# A nanobody against a Bacillales DUF4258 domain-containing protein

The nanobody covers a helix near the C-terminus of its target, a DUF4258 domain-containing protein from Bacillales, along with the short helical stretch before it and a nearby loop bearing a lysine.

Target sequence: MVKNPGVKVDWSNVSDHGMQRLEQRGVSEAEVNSWVKNGKALEQNGGSKWLYVTKQGAAVVAKDGTLVTVIPAANYDANMWSTVTRLFGSK

Starting nanobody: QVQLVETGGGLVQAGGSLRLSCAASGNIFSIESMGWFRQAPGKQRELVAAILRNGDTMYADSVKGRFTISRDNTKGSVYLQMNSLKPEDTAVYYCAASVLERPGTYSAYWGRGTQVTVSS

Backbone model:
Amino acid sequence: MVKNPGVKVDWSNVSDHGMQRLEQRGVSEAEVNSWVKNGKALEQNGGSKWLYVTKQGAAVVAKDGTLVTVIPAANYDANMWSTVTRLFGSK
Amino acid sequence: QVQLVETGGGLVQAGGSLRLSCAASGNIFSIESMGWFRQAPGKQRELVAAILRNGDTMYADSVKGRFTISRDNTKGSVYLQMNSLKPEDTAVYYCAASVLERPGTYSAYWGRGTQVTVSS
Repeated sequence: MVKNPGVKVDWSNVSDHGMQRLEQRGVSEAEVNSWVKNGKALEQNGGSKWLYVTKQGAAVVAKDGTLVTVIPAANYDANMWSTVTRLFGSK
Repeated sequence: QVQLVETGGGLVQAGGSLRLSCAASGNIFSIESMGWFRQAPGKQRELVAAILRNGDTMYADSVKGRFTISRDNTKGSVYLQMNSLKPEDTAVYYCAASVLERPGTYSAYWGRGTQVTVSS
């Protein structure tokens, strides 16, 4: 279990492409913040960014707060689904 | 090895209901979660609903309140009750299982799919 890396999304630095992807996928700023607050955090690229996983969706956020990727649960592929099963489904 | 067989697909008018069933066989005690994915022509396969071993459920936002996933814990069977169907629900629906092969190692197994067609 990975706990609280202390990273928050810096919405002032979200690119136009990042904002477009949020709109296209119907994901609000509040939802992303919720996933980062409540999700299980997995270290990426040697700690340069974090994948925050929930049952509703996931977000990749860099150490500096840059929002890199947003994945609503409907868009989870097999690897993400296996990750969710590992984090939330095993006993 | 796990084998999955879907039943219950078909043609239904908008506003109607269907119930999909998925029977698992083989090494069913290693199944950690089961779910339903769907794929419409020319689109990416998407998660519709999943149920984890502990009973927790997941739903795509587009189906919340209309679809209900359930399972028979003793048989490795999973069901999808689909109510208030819309033409955009038209797709091939795949049953899937996430299986623990060894500690930390999971594999996904897929059924052949069952067609659901919702006419307006």

Numbering runs sequentially along each chain, with no antibody scheme. All structures and outcomes here come from computation, not experiment. Each design makes substitutions in the template, the best binder so far, and is compared with it.

## Design 1: S98Y

The binder's Ser98, in CDR3, rests against Trp81 and Thr85 of the target helix. S98Y gives a large predicted regression from the template. No reliable pose emerges, perhaps because a rigid aromatic ring cannot fit so close to the helix.

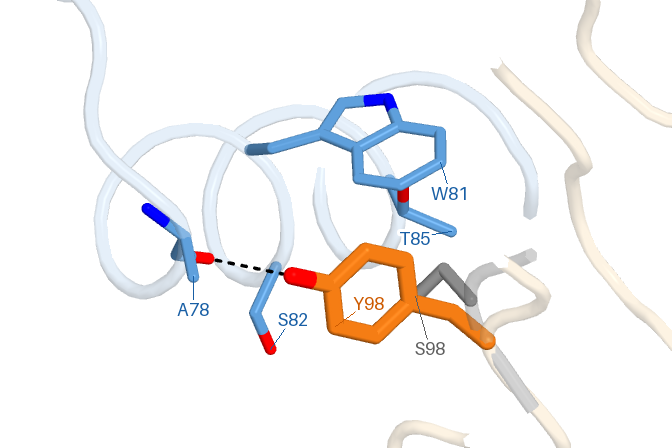
S98Y beside target Trp81, Ser82 and Thr85, with the old side chain gray, the new one orange and target residues blue. Each close-up shows one of several predicted models, with close polar atoms joined by dashes; the description keeps to bonds found in a majority of the models.

## Design 2: S98E

If that same serine becomes glutamate, the binder is predicted to bind worse. Its placement is uncertain, but target Trp81 and Thr85 offer no countercharge, so burying a carboxylate here is probably costly.

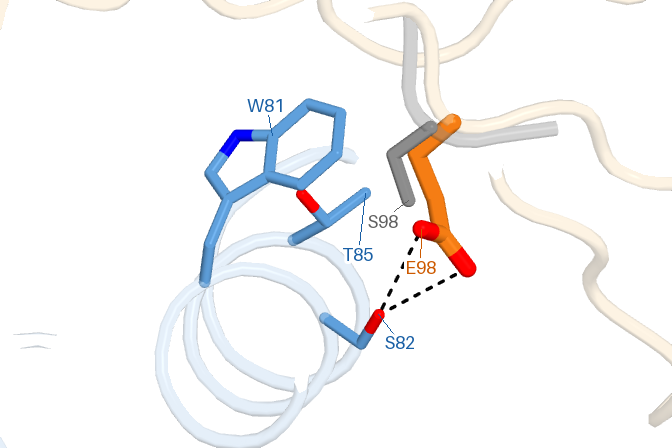
S98E with target Trp81, Ser82 and Thr85.

## Design 3: T57D and S98R

The binder's Thr57, in CDR2, grazes target Lys55, and Ser98 still faces the helix. Once aspartate and arginine replace them, predicted affinity is far lower. The complex cannot be modelled with confidence. Arginine may be too long and charged for the site, though the aspartate could share the blame.

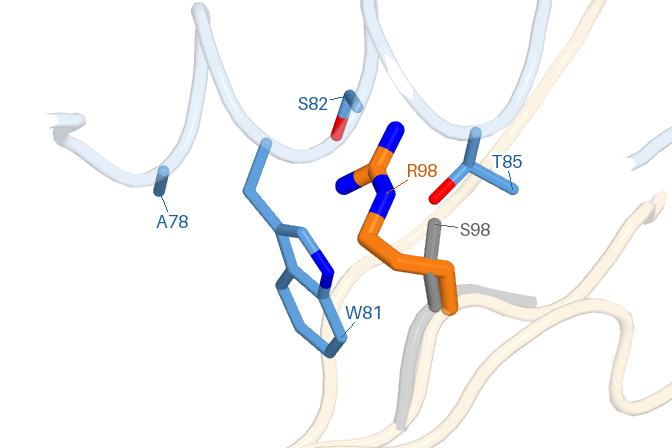
S98R laid onto the template's pose, with target Ala78, Trp81, Ser82 and Thr85.

## Design 4: M34R

The binder's Met34, in CDR1, hardly reaches target Trp81. M34R is a predicted improvement and gives us a new template. The arginine is just as remote from the tryptophan, although the binder's framework Ala60 now meets target Ala74. The contacts at position 34 do not explain the gain.

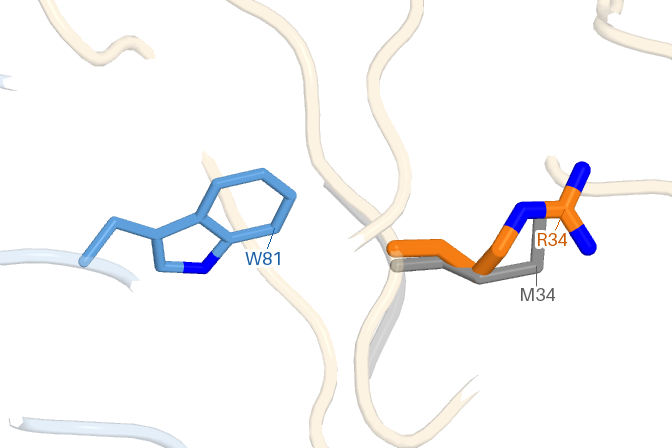
M34R with target Trp81.

## Design 5: L52F and S98L

The binder's Leu52, in CDR2, lies against target Phe88 and Gly89, and Ser98 against Trp81 and Thr85. If they become phenylalanine and leucine, the binder is expected to bind better, so both are carried forward.

Phe52 covers target Val84, Thr85 and Gly89, while Leu98 adds target Ser82 to the serine's contacts. The binder's Asn54 gains a backbone hydrogen bond with target Gly89, and its Ser33 loses the bond to Thr85. Fuller nonpolar coverage of the helix is the likely benefit, but I cannot divide the credit.

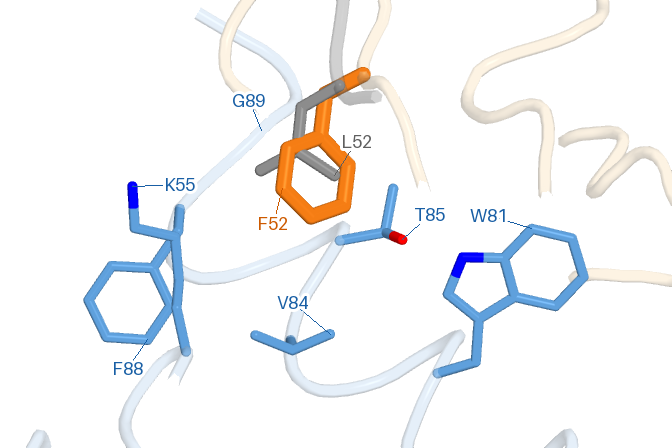
L52F with target Val84, Thr85, Phe88 and Gly89.

## Design 6: S33V and M58F

The binder's Ser33, in CDR1, now hydrogen-bonds to target Trp81 and touches Thr85; its Met58, in CDR2, leans on target Lys55 and Tyr76. With valine and phenylalanine there, computed affinity is much lower. No dependable pose remains. Valine cannot make the serine's hydrogen bond, and a ring may fit poorly where methionine can bend.

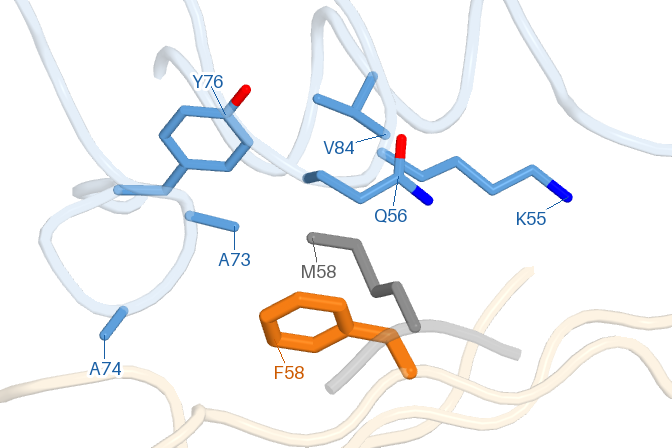
M58F with target Lys55, Tyr76 and Val84.

## Design 7: G35E and M58L

The binder's Gly35, in CDR1, is only just within reach of target Trp81, while Met58 sits by Lys55 and Tyr76. Together, G35E and M58L are a predicted regression. The nanobody docks differently, with Glu35 forming a salt bridge to target Arg86 and Leu58 against target Thr85 and Ser90. That salt bridge apparently does not make up for leaving the earlier arrangement.

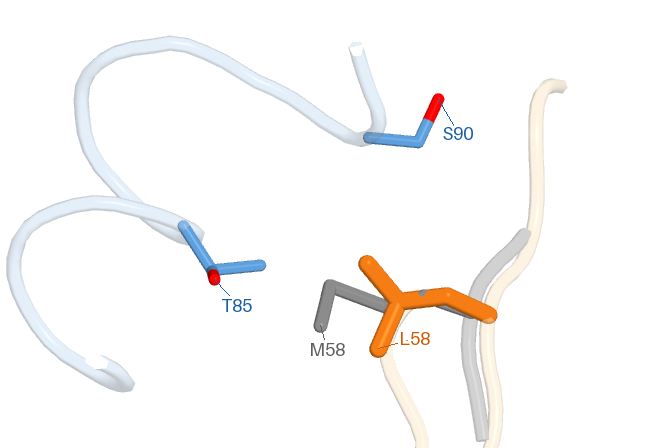
M58L with target Thr85 and Ser90, the old binder laid onto the new pose.

## Design 8: G35M and N54Q

Gly35 changes again, along with the binder's Asn54, in CDR2, which hydrogen-bonds to the backbone of target Phe88 and Gly89. If both substitutions are made, the binder should bind far worse, according to the model. The pose is unresolved. Methionine may crowd target Trp81, and the longer glutamine may overshoot the asparagine's partners.

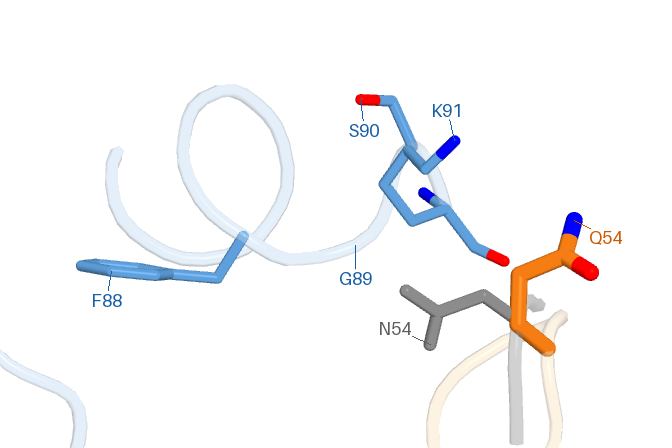
N54Q with target Phe88, Gly89, Ser90 and Lys91.

## Design 9: D56Q and A97V

The binder's Asp56, in CDR2, makes a salt bridge with target Lys55, and its Ala97, in CDR3, skims Trp81. Once glutamine and valine are in the sequence, predicted affinity is higher, and both join the template.

The binder's Gln56 hydrogen-bonds to target Lys55 and to the backbone of Phe88, while Val97 stays peripheral. A neutral amide linking loop and helix may be worth more than the salt bridge, though an indirect contribution from valine is possible.

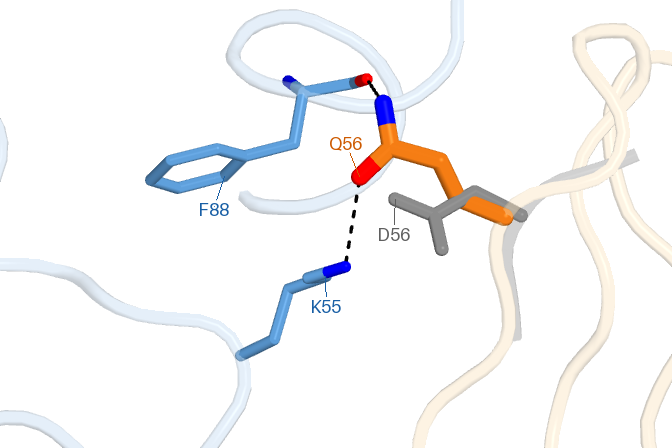
D56Q with target Lys55 and Phe88.

## Design 10: S33N and M58Y

The binder's Ser33 retains its bond to target Trp81, and Met58 now touches target Val84 as well as Lys55 and Tyr76. S33N with M58Y is a large predicted step back, with no trustworthy pose. As in design 6, a larger residue at 33 accompanies a ring at 58, so either could be crowding the interface.

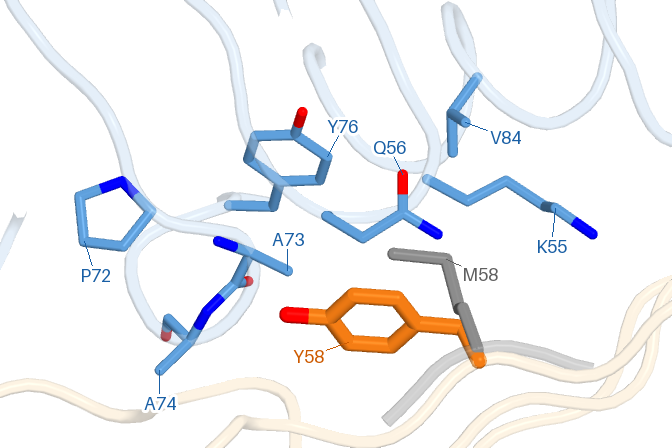
M58Y laid onto the template's pose, with target Lys55, Tyr76 and Val84.

## Design 11: E32V and T57L

Both binder positions are marginal: Glu32, in CDR1, brushes target Thr85 and Ser90, and Thr57 brushes Lys55. If they become valine and leucine, modelled binding is worse.

Val32 settles against target Thr85, Leu57 remains distant, and the binder's Asn54 reaches target Lys91. However, the binder's Leu47 and Ala50 lose hold of Trp81, and Ser33 of Thr85. Gains at the rim seem to cost packing at the centre.

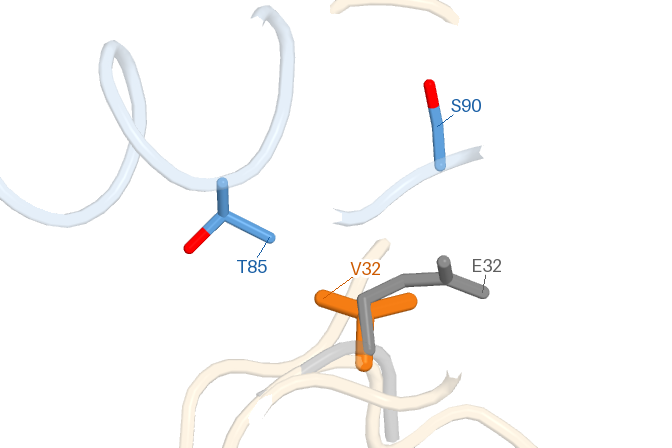
E32V with target Thr85 and Ser90.

## Design 12: S33D and T57S

Here the binder's Ser33, against target Trp81 and Thr85, changes along with the outlying Thr57. With aspartate and serine in place, expected affinity is far lower, and the docking is unreliable. I suspect the charge beside the tryptophan more than the conservative change at 57, but neither is tested alone.

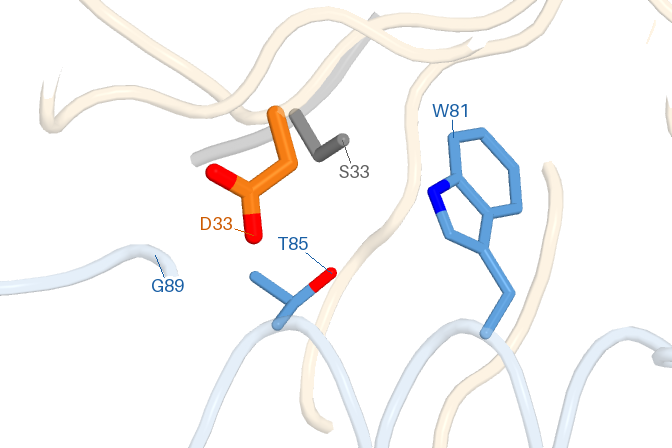
S33D laid onto the template's pose, with target Trp81, Thr85 and Gly89.

## Design 13: E32Q and L98I

The binder's Glu32 lies at the rim near target Thr85, and Leu98 covers target Trp81, Ser82 and Thr85. E32Q with L98I is a predicted regression from the template.

Gln32 stays marginal, Ile98 keeps leucine's partners, and the binder's Ser33 regains its bond to Thr85. But the binder's Tyr106 loses target Ser82 and Thr85, and Met58 loses Val84. Isoleucine's branch close to the backbone may disturb the neighbouring packing.

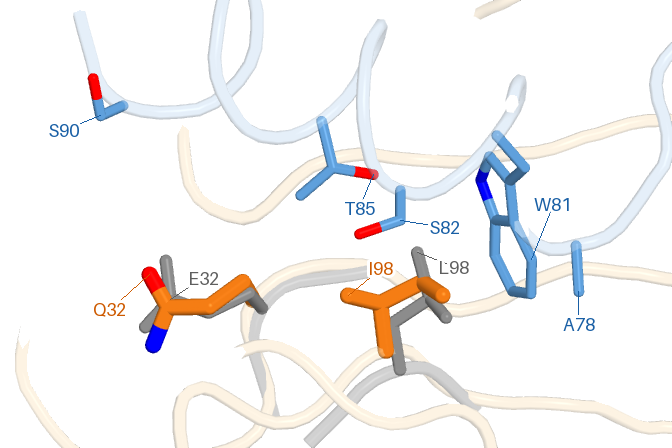
L98I and E32Q with target Trp81, Ser82, Thr85 and Ser90.

## Design 14: G35S and Y106I

The binder's Gly35 borders target Trp81, and its Tyr106, in CDR3, lies across target Ser82 and Thr85. If serine and isoleucine replace them, the binder is predicted to bind much worse. No convincing pose is found. Isoleucine may lack the ring's reach, and even serine may be too large at 35.

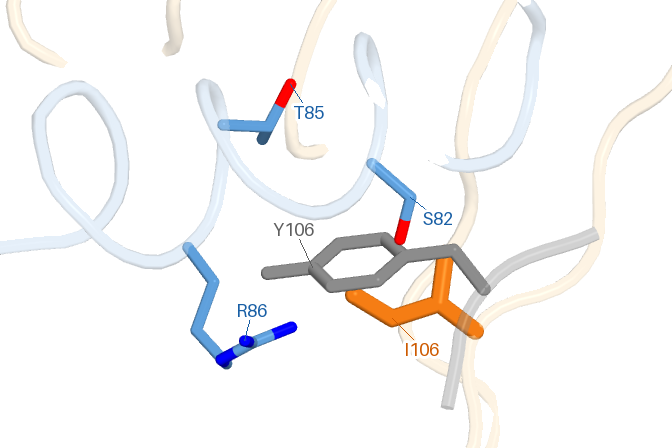
Y106I with target Ser82, Thr85 and Arg86.

## Design 15: Y106N

Now the binder's Tyr106, over target Ser82 and Thr85, changes alone. Once it is asparagine, computed affinity is far lower. The nanobody has no well-defined placement, which suggests that the tyrosine's broad surface helps seat CDR3 on the helix.

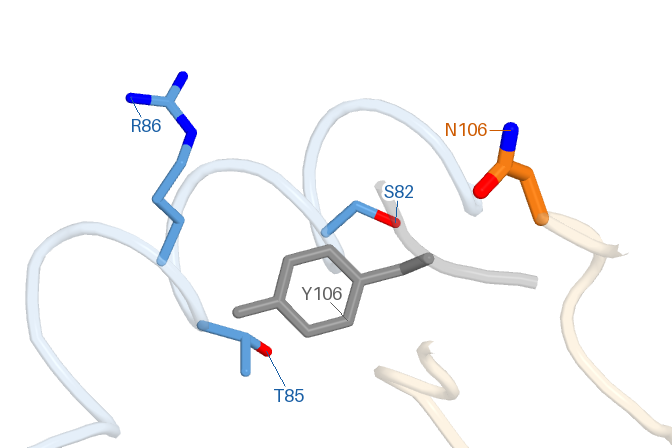
Y106N laid onto the template's pose, with target Ser82, Thr85 and Arg86.

## Design 16: R34M and L98I

The binder's Arg34 scarcely contacts target Trp81, while Leu98 lies directly against it. Restoring methionine and introducing isoleucine gives a large predicted regression.

Both keep their predecessors' contacts. As in design 13, Ser33 bonds to target Thr85, Met58 loses Val84 and Tyr106 loses Ser82. The binder's Leu47 also gives up target Trp81 and picks up Ala73, and Asn54 reaches Lys91. The steeper fall than in design 13 is consistent with an indirect benefit from Arg34.

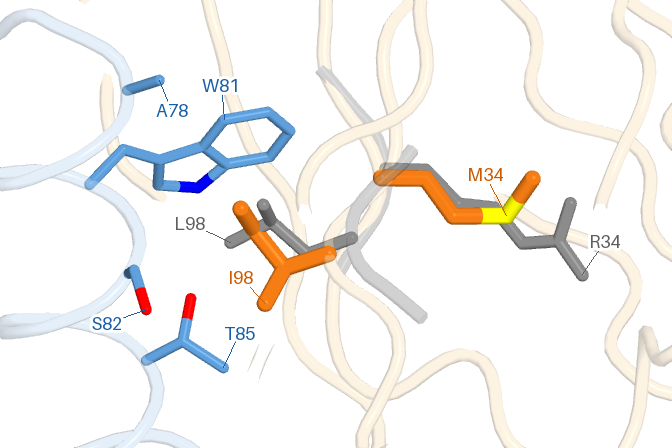
L98I and R34M with target Ala78, Trp81, Ser82 and Thr85.

## Design 17: E32V and L98V

If valines replace both the binder's Glu32, near target Thr85 and Ser90, and its Leu98, on the helix, binding is expected to be far worse. The pose becomes uncertain. Since Val32 allowed a pose in design 11, the short, branched Val98 is the likelier cause.

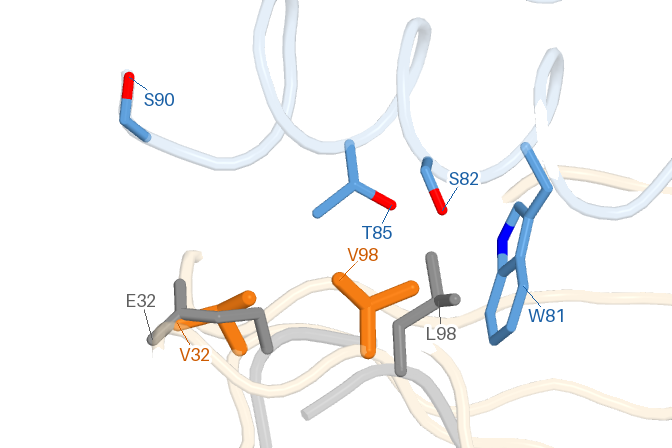
L98V and E32V with target Trp81, Ser82, Thr85 and Ser90.

## Design 18: G35A and N54Y

The binder's Gly35 sits just off target Trp81, and Asn54 bonds to the backbone of Phe88 and Gly89. With alanine and tyrosine there, predicted affinity is much lower.

Ala35 meets Trp81, but the binder's Leu47 and Ala50 lose it, and Leu47 picks up target Tyr76. Tyr54 lies against target Ser90 and Lys91 without the asparagine's hydrogen bonds, and the binder's Gln56 releases Lys55. Both the central packing and the polar anchoring appear to suffer.

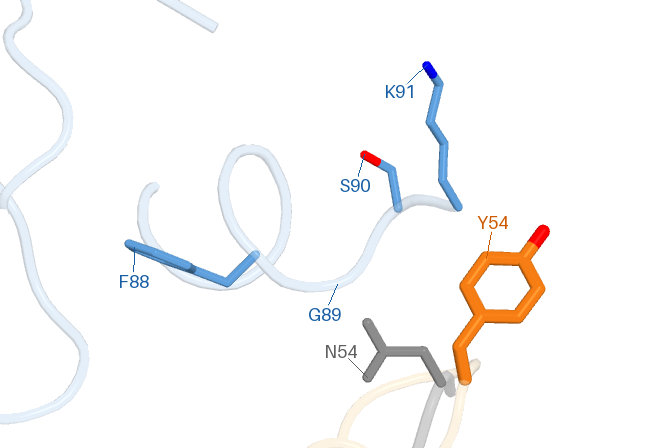
N54Y with target Phe88, Gly89, Ser90 and Lys91.

## What this target wants

The best binder is design 9, carrying M34R, L52F, D56Q, A97V and S98L. It is predicted to bind far better than the starting nanobody, with moderate confidence in the modelled interface.

Final sequence: QVQLVETGGGLVQAGGSLRLSCAASGNIFSIESRGWFRQAPGKQRELVAAIFRNGQTMYADSVKGRFTISRDNTKGSVYLQMNSLKPEDTAVYYCAVLVLERPGTYSAYWGRGTQVTVSS

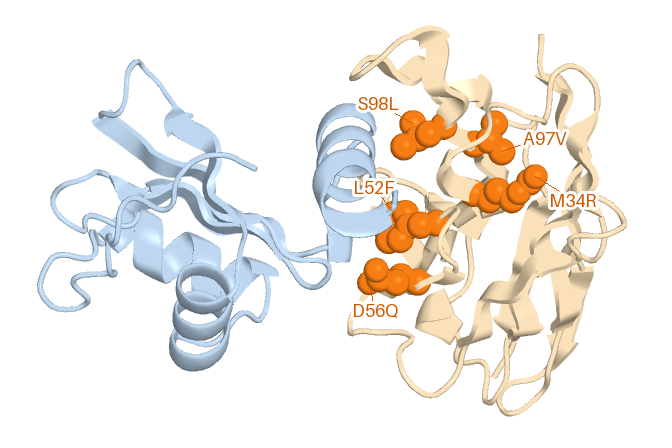
The final complex, with the target pale blue, the binder pale orange and side chains that differ from the start as orange spheres.

The predictions favor a close, largely nonpolar fit around target Trp81 and Thr85. The binder's Phe37, Leu47, Ala50 and Ala96 surround the tryptophan, with a small serine at 33 to hydrogen-bond to it and glycine at 35 leaving room. Along the helix, they favor leucine at binder position 98 and aromatic rings at 52 and 106.

At the helix end, the preferred binder residues are amides: Asn54 for the backbone of target Phe88 and Gly89, and Gln56 for Phe88 and Lys55. Flexible Met58 suits the patch formed by target Lys55, Tyr76 and Val84, and arginine is favored at binder position 34 for reasons the contacts leave open.

The models argue against charge, a ring or branching near the backbone at binder position 98, larger residues at 33, 35 or 54, rings at 58, and loss of Tyr106, although many of these were tried only in pairs. Above all, they disfavor new peripheral contacts that loosen the hold on target Trp81.